# Reading a nanobody interface with FlhE

The target is the flagellar protein FlhE from Pseudomonas: MLSASRIALVLLAGLDVAMAGSYQSSAALPVIHSKGYLHTIELPVSRHVPPAAMIKNTSWSWNVAGWPQGLEVYLCQGASLCLDITRQRTGSTTFFDNRFADRKFHYAIRVGAAGRVPVAGQQGRVTINW

The starting nanobody, numbered sequentially along its chain, is: EVQLVESGGGLVQPGGSLTLSCAASGFISNAAIMAWYRQAPGKKRELVAGIRDEGSTKYMDSVKGRFTISRDNAKNSVYLQMNSLRAEDTAVYYCATGLGNLDDDPDKGGRWLWGQGTLVTVSS

Co-folded model of the target and the binder:
């Protein structure tokens, strides 16, 4: 009785550990020289993400020099799932929850028509937890 | 999750008109573009017309003045009014959306969401 219960408990604990994980990815943000053009910056996916892992939380950190007027910053997974993170240089979200963790993220960054260039990009980072 | 559904394709005589419609099942970004591409058999997919969130548009040269793209953000829909149709306009027309630029290559990566396509045939 006790050994069967301990085996089941160990298997459940092992499954929990096997499903949980995290990776961090980062890339340089460009110097933006013109208004209106959306720059896309790929964030590589870790090779250690299990194929069926589902996102449980996403956090980000991005920076550019100063506080430029008219800057727009988005964090996206795939074609259309984009979060506007312009107003928060760091943060976390449930917006991407229950999406596959093994799909690429990218930053999208633009200076709008009313903004000013140049904008010196620094780094964009994402942390994916599953 | 987001799906694009095209309608309005069909058979039309040269000089005729068609309106293509595409409805999206929700957008999560105001900055997404919406566009129509077309592909004739054995040819590369090419941009026909695109429209940005702020209303600016782009047209391929051969359709300029004949085709008009418009969008209705409240309905998550994009339309292509096609007038003065020619045999060379025969193709499968695809609706596309994504956060990008109108001159981006849609075959690079998975940044574009595509509809299933609707066939337009211009034949006498």
């Amino acid at each position: 009785m006790l050994s069967a219960s301990r085996i089941a408990l160990v298997l459940l604990a092992g499954l929990d550990v096997a499903m949980a994980g995290s990776y961090q990815s980062s890339a340089a943000l460009p110097v933006i020289h013109s208004k209106g053009y959306l720059h896309t910056i790929e964030l590589p996916v870790s090779r250690h993400v299990p194929p069926a892992a589902m996102i449980k939380n996403t956090s980000w950190s991005w920076n550019v020099a100063g506080w430029p007027q008219g800057l727009e910053v988005y964090l996206c997974q795939g074609a259309s799932l984009c979060l506007d993170i312009t107003r928060q240089r760091t943060g976390s979200t449930t917006f991407f929850d229950n999406r596959f963790a093994d799909r690429k993220f990218h930053y999208a960054i633009r200076v709008g028509a009313a903004g000013r260039v140049p904008v010196a990009g620094q780094q964009g980072r994402v942390t994916i937890n599953w | 999750e987001v799906q694009l559904v095209e309608s309005g394709g069909g058979l039309v005589q040269p000089g005729g008109s068609l309106t293509l419609s595409c409805a999206a099942s929700g957008f999560i970004s105001n900055a997404a573009i919406m566009a129509w591409y077309r592909q004739a058999p054995g040819k590369k997919r090419e941009l026909v017309a695109g429209i940005r969130d702020e209303g600016s548009t782009k047209y391929m040269d051969s359709v300029k003045g004949r085709f008009t793209i418009s969008r209705d953000n409240a309905k998550n829909s994009v339309y292509l009014q096609m007038n003065s149709l020619r045999a060379e306009d025969t193709a499968v027309y695809y609706c596309a959306t994504g956060l990008g630029n109108l001159d981006d290559d849609p075959d690079k990566g998975g940044r574009w969401l595509w509809g299933q396509g609707t066939l337009v045939t211009v034949s006498s």

All structures and binding effects described here come from computation, and none has been measured.

## CDR3 and the target loop at Y37 and L38

Let's talk about D103E. The binder's D103 lies in CDR3, the third antigen-binding loop, and has no lasting contact with FlhE. The mutation is predicted to help binding greatly, and this variant becomes the incumbent, the design to beat. E103 has no lasting contact either, but binder D104 gains a hydrogen bond to target Y37, binder F27 meets target F95, and binder R52 is no longer near the like-charged target R110. The longer side chain may act indirectly, by changing how the loop sits.

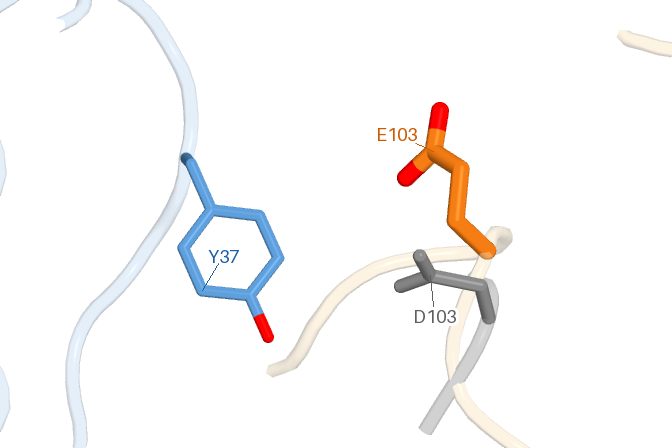
D103E is shown with target Y37, with the old side chain in gray, the new one in orange and the target residue in blue. The close-ups each come from a single predicted structure, whose polar contacts are dashed; the text follows the consensus of the predictions, so the two can differ.

Binder N101, also in CDR3, rests against target Y37 and L38 and hydrogen-bonds to the L38 backbone. If you make N101L, predicted binding goes down sharply, and the incumbent stays. No reliable bound arrangement emerges. Leucine is close to asparagine in size but lacks its amide, so the lost hydrogen bond is a likely cause.

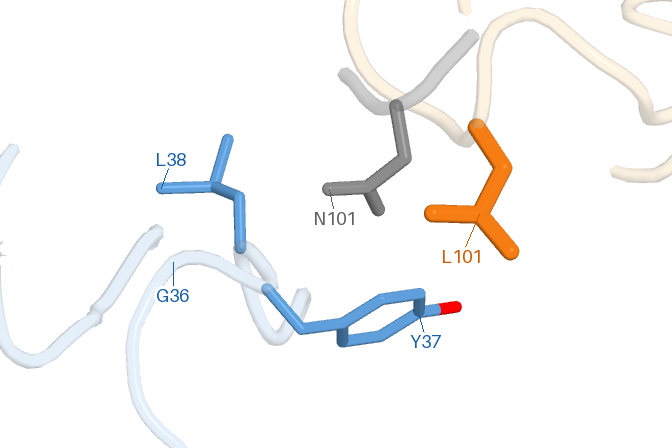
N101L is laid onto the incumbent's pose beside target G36, Y37 and L38.

D104W replaces the CDR3 aspartate that hydrogen-bonds to target Y37. This variant's modelled affinity sinks far below the incumbent's. Its placement is too uncertain to read contacts from, but tryptophan cannot accept a hydrogen bond as a carboxylate does, and its bulk may be hard to accommodate.

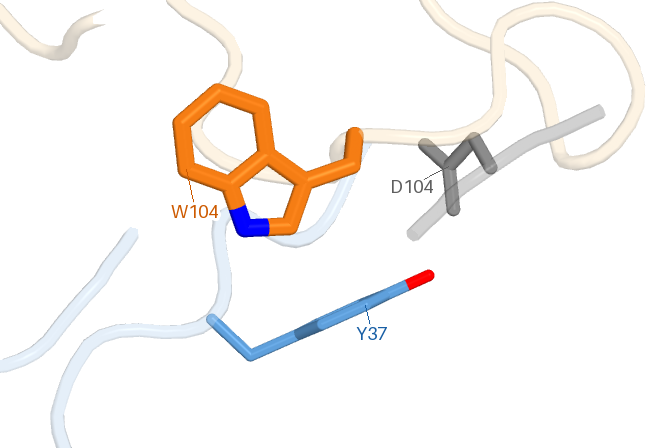
D104W is shown with target Y37.

## The end of CDR3, near target A79 and H106

Binder L113, at the end of CDR3, only grazes target A79 and S80. With L113F, the computed association deteriorates badly, leaving no dependable picture of the complex. A light contact need not mean spare room: the rigid ring may crowd this target loop or disturb CDR3 itself.

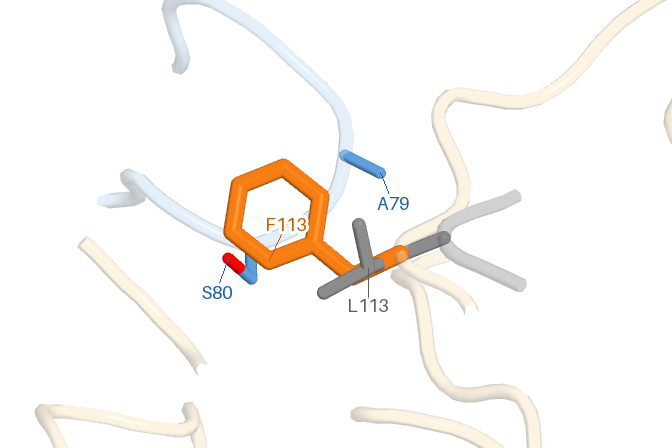
L113F is shown with target A79 and S80.

Consider R111Y. Binder R111 lies against target T40 and H106, hydrogen-bonds to H106 and forms a salt bridge with target E42. The mutation is predicted to hurt binding. Tyrosine contacts target T40, E42, A79 and H106 and hydrogen-bonds to E42, while binder D104 loses its bond to target Y37. Packing by a neutral ring apparently does not make up for the lost charge pair and polar contacts.

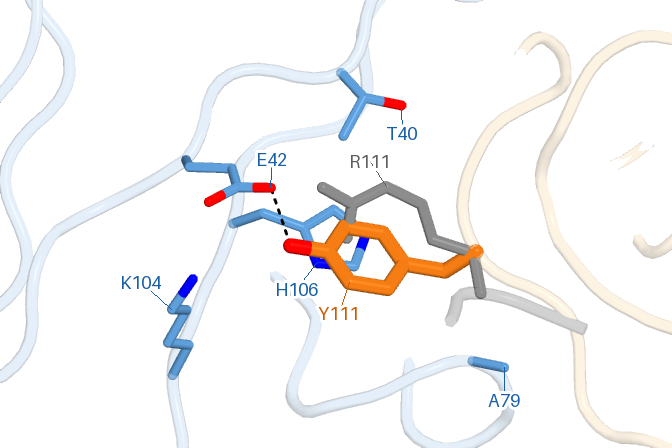
R111Y is shown among target T40, E42, A79, K104 and H106.

## The polar side chains of CDR3

N101D keeps the shape of the asparagine that contacts target Y37 and bonds to the backbone of target L38. If you make this mutation, expected binding falls steeply, and the binder has no well-defined position. An amide can donate a hydrogen bond, whereas a carboxylate only accepts. The site may need that donor, or it may tolerate a negative charge poorly.

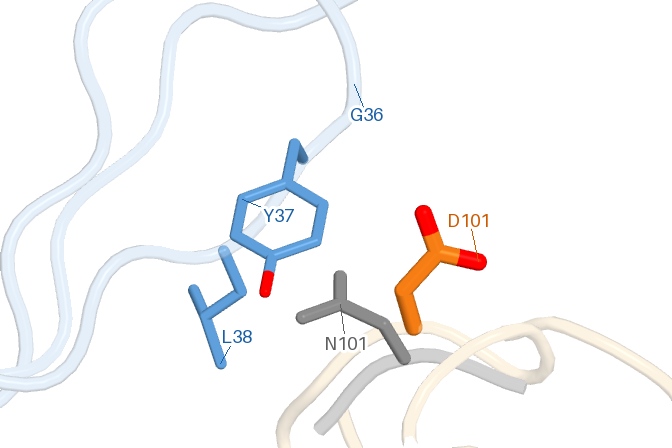
N101D is laid onto the incumbent's pose beside target G36, Y37 and L38.

R111T puts a short, branched residue in place of the arginine that reaches target T40, E42 and H106. The variant's predicted affinity drops far below the incumbent's. There is no trustworthy structure to inspect, but threonine is uncharged and probably too short to reach the same partners.

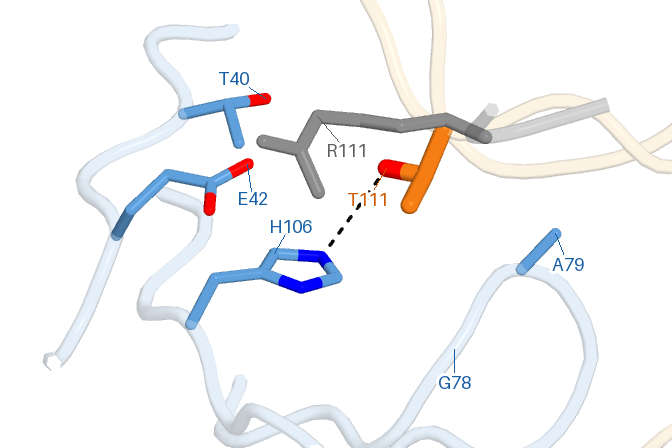
R111T is shown with target T40, E42, G78, A79 and H106.

N101Y brings an aromatic ring to the spot where the binder's asparagine meets target Y37 and L38. With this mutation, the modelled association weakens greatly, and no clear binding mode remains. Tyrosine can donate a hydrogen bond, but from much farther out. Together with leucine and aspartate, it suggests that both the size and the bonding pattern of asparagine matter.

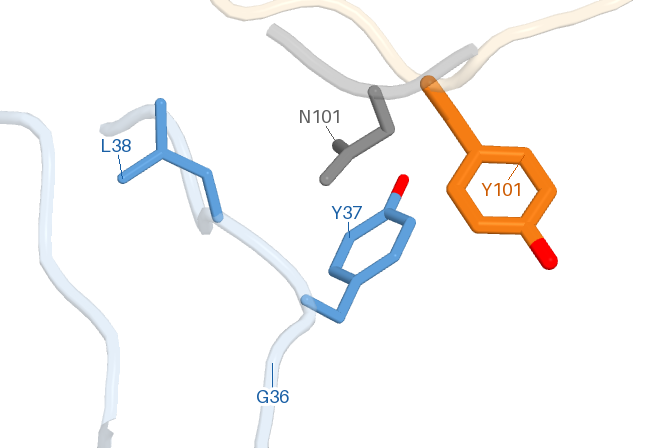
N101Y is laid onto the incumbent's pose beside target G36, Y37 and L38.

Now take R111S, which cuts back the side chain spanning target T40, E42 and H106. It is predicted to hurt binding, though less than threonine does. Serine merely brushes target G78 and A79. All three substitutes lack arginine's positive charge, a plausible shared cost, but the contacts do not explain why threonine fares worst.

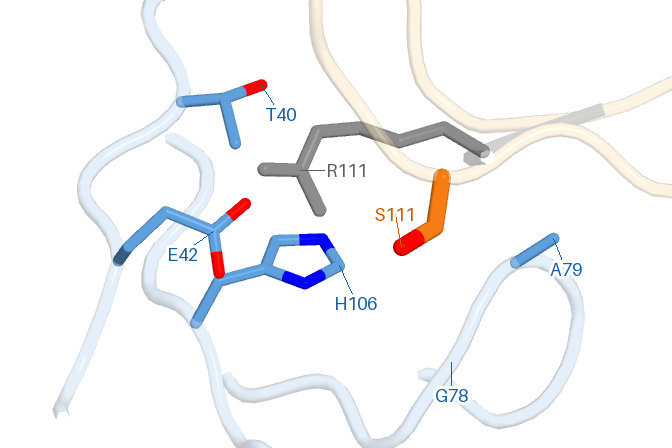
R111S is shown with target T40, E42, G78, A79 and H106.

## The target surface from Y37 to Y74 and C82

Binder L99, in CDR3, nestles against target L38 and the strand residues Y74 and C82. If you make L99R, computed binding goes down sharply. The variant cannot be placed with confidence, perhaps because burying a charge against this largely nonpolar patch is costly.

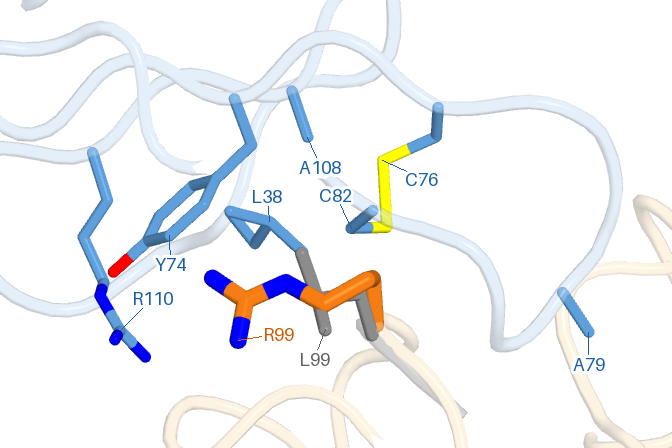
L99R is shown among target L38, Y74, C76, A79, C82, A108 and R110.

L99G removes the side chain that touches target L38, Y74 and C82 altogether. This variant's expected affinity also lands far below the incumbent's, with no reliable bound structure. Glycine probably leaves the patch uncovered and makes CDR3 more flexible.

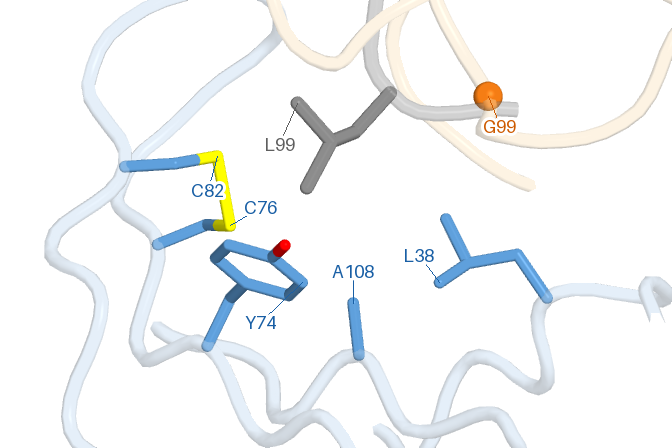
L99G is laid onto the incumbent's pose near target L38, Y74, C76, C82 and A108.

In CDR1, binder S29 makes glancing contact with target Y74, S80 and C82. With S29T, the predicted association seems to hold, and the incumbent is kept. Threonine still skims S80 and C82. Elsewhere, binder L99 picks up target A108, while binder R111 stops packing against target H106. The extra methyl group appears to find little to do.

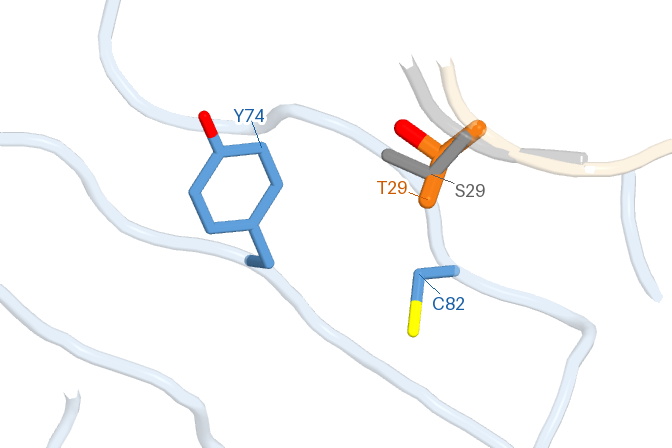
S29T is shown with target Y74 and C82.

Let's turn to L99I, which swaps the leucine lying against target L38, Y74 and C82 for its isomer. It is predicted to hurt binding. Isoleucine keeps L38 and C82 but loses Y74, and binder D53 now sits near the like-charged target E72. Branching closer to the backbone may spoil the fit, which suggests that shape matters here as well as hydrophobicity.

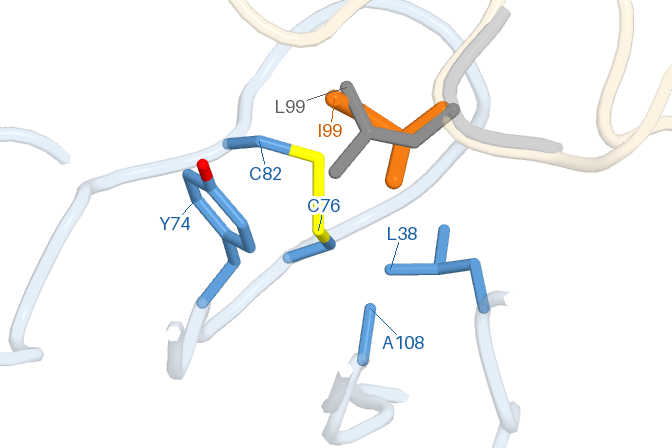
L99I is shown among target L38, Y74, C76, C82 and A108.

D104S shortens the CDR3 residue that hydrogen-bonds to target Y37. If you make this mutation, modelled binding goes down. Serine finds no steady partner, and binder R52 is again close to the positive target R110. Since both a small and a large replacement lose ground, the aspartate's bond to Y37 probably contributes.

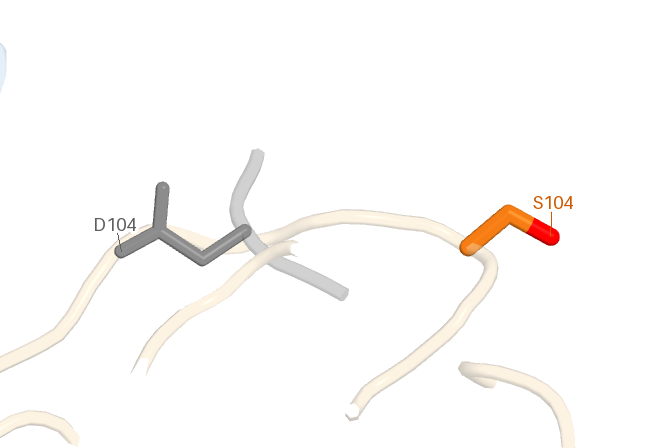
D104S is shown with the old binder laid onto the new pose and no target residue close enough to draw.

## CDR1 and CDR3 around target S80 and C82

A32F enlarges a CDR1 alanine that has no consistent contact with FlhE. The variant's predicted affinity rises above the incumbent's, so it takes over, carrying both D103E and A32F. The new ring lies against target L38, Y74 and R110. Binder I28 now contacts target S80, and binder S29 hydrogen-bonds to the S80 backbone. In exchange, binder A31 and L99 give up target Y74, and binder F27 leaves target F95. Phenylalanine likely fills space that alanine cannot reach and helps CDR1 settle along the target.

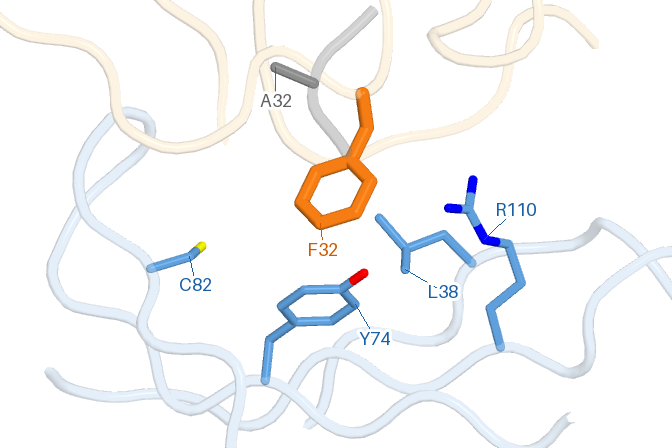
A32F is shown among target L38, Y74, C82 and R110.

In this incumbent, binder S29 hydrogen-bonds to the backbone of target S80 and C82, and its own backbone pairs with that of S80. With S29Y, the computed association stays about level, so the mutation is not carried forward. The binder shifts, and tyrosine lies along target Y74, C82, L83 and D84, bonding to the backbone of C82 and D84. Binder L99, R111 and L113 gain packing against target Y74, T40 and S80, respectively, while binder F27, I28 and F32 lose it against target L81, S80 and L38. The gains and losses seem to cancel.

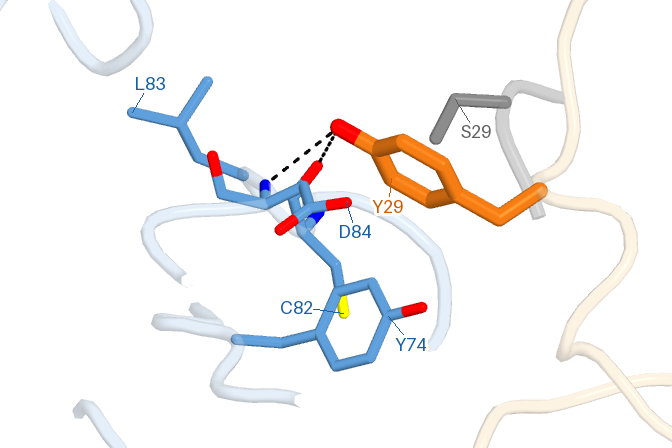
S29Y is shown with the old binder laid onto the new pose, near target Y74, C82, L83 and D84.

Let's look at L99R with F32 present, where the binder's leucine contacts target L38, C76, C82 and H106. The mutation is predicted to hurt binding, though by less than in the earlier background. Arginine keeps those partners, adds target A79, and hydrogen-bonds to target H106 and the backbone of G78 and A79. Binder N30 also gains a bond to the target C82 backbone. These additions probably fail to repay the cost of stripping water from a charged group.

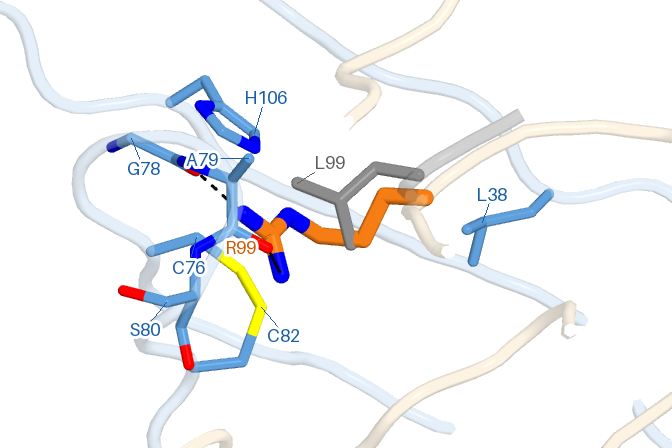
L99R is shown among target L38, C76, G78, A79, S80, C82 and H106.

## The interface as a whole

The best design overall carries D103E and A32F, has a confidently modelled interface, and is predicted to bind far better than the start: EVQLVESGGGLVQPGGSLTLSCAASGFISNAFIMAWYRQAPGKKRELVAGIRDEGSTKYMDSVKGRFTISRDNAKNSVYLQMNSLRAEDTAVYYCATGLGNLEDDPDKGGRWLWGQGTLVTVSS

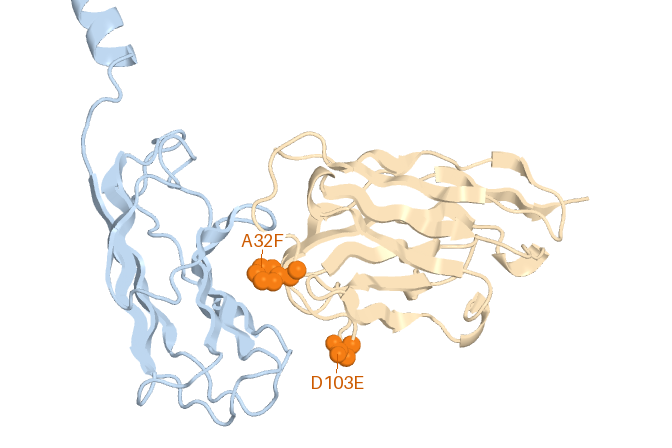
The final complex has the target in pale blue and the binder in pale orange, with the side chains changed by D103E and A32F as orange spheres.

The predictions favor a binder that covers target L38, Y74, C76 and C82 with well-fitted nonpolar side chains: phenylalanine at binder position 32 and leucine at 99. Next to these, they favor precise polar contacts, with asparagine at 101 bonding to the target L38 backbone and aspartate at 104 bonding to target Y37. Glutamate is preferred to aspartate at 103, apparently for an indirect reason.

Arginine is the favored residue at binder position 111. In the final complex it rests against target A79 and H106 without the earlier salt bridge to target E42, so its reach may count as well as its charge. Binder F27, I28, S29 and L113 line the target stretch from A79 to C82, and binder D53 forms a salt bridge with target R110, although F27, I28 and D53 are untested by mutation. Position 29 accepts threonine or tyrosine in the backgrounds tried, with no clear gain.

The predictions argue against arginine, glycine or isoleucine at binder position 99, against replacing N101, D104 or R111, and against phenylalanine at 113. On this surface they favor side chains of matching shape and polarity over those that simply make more contacts.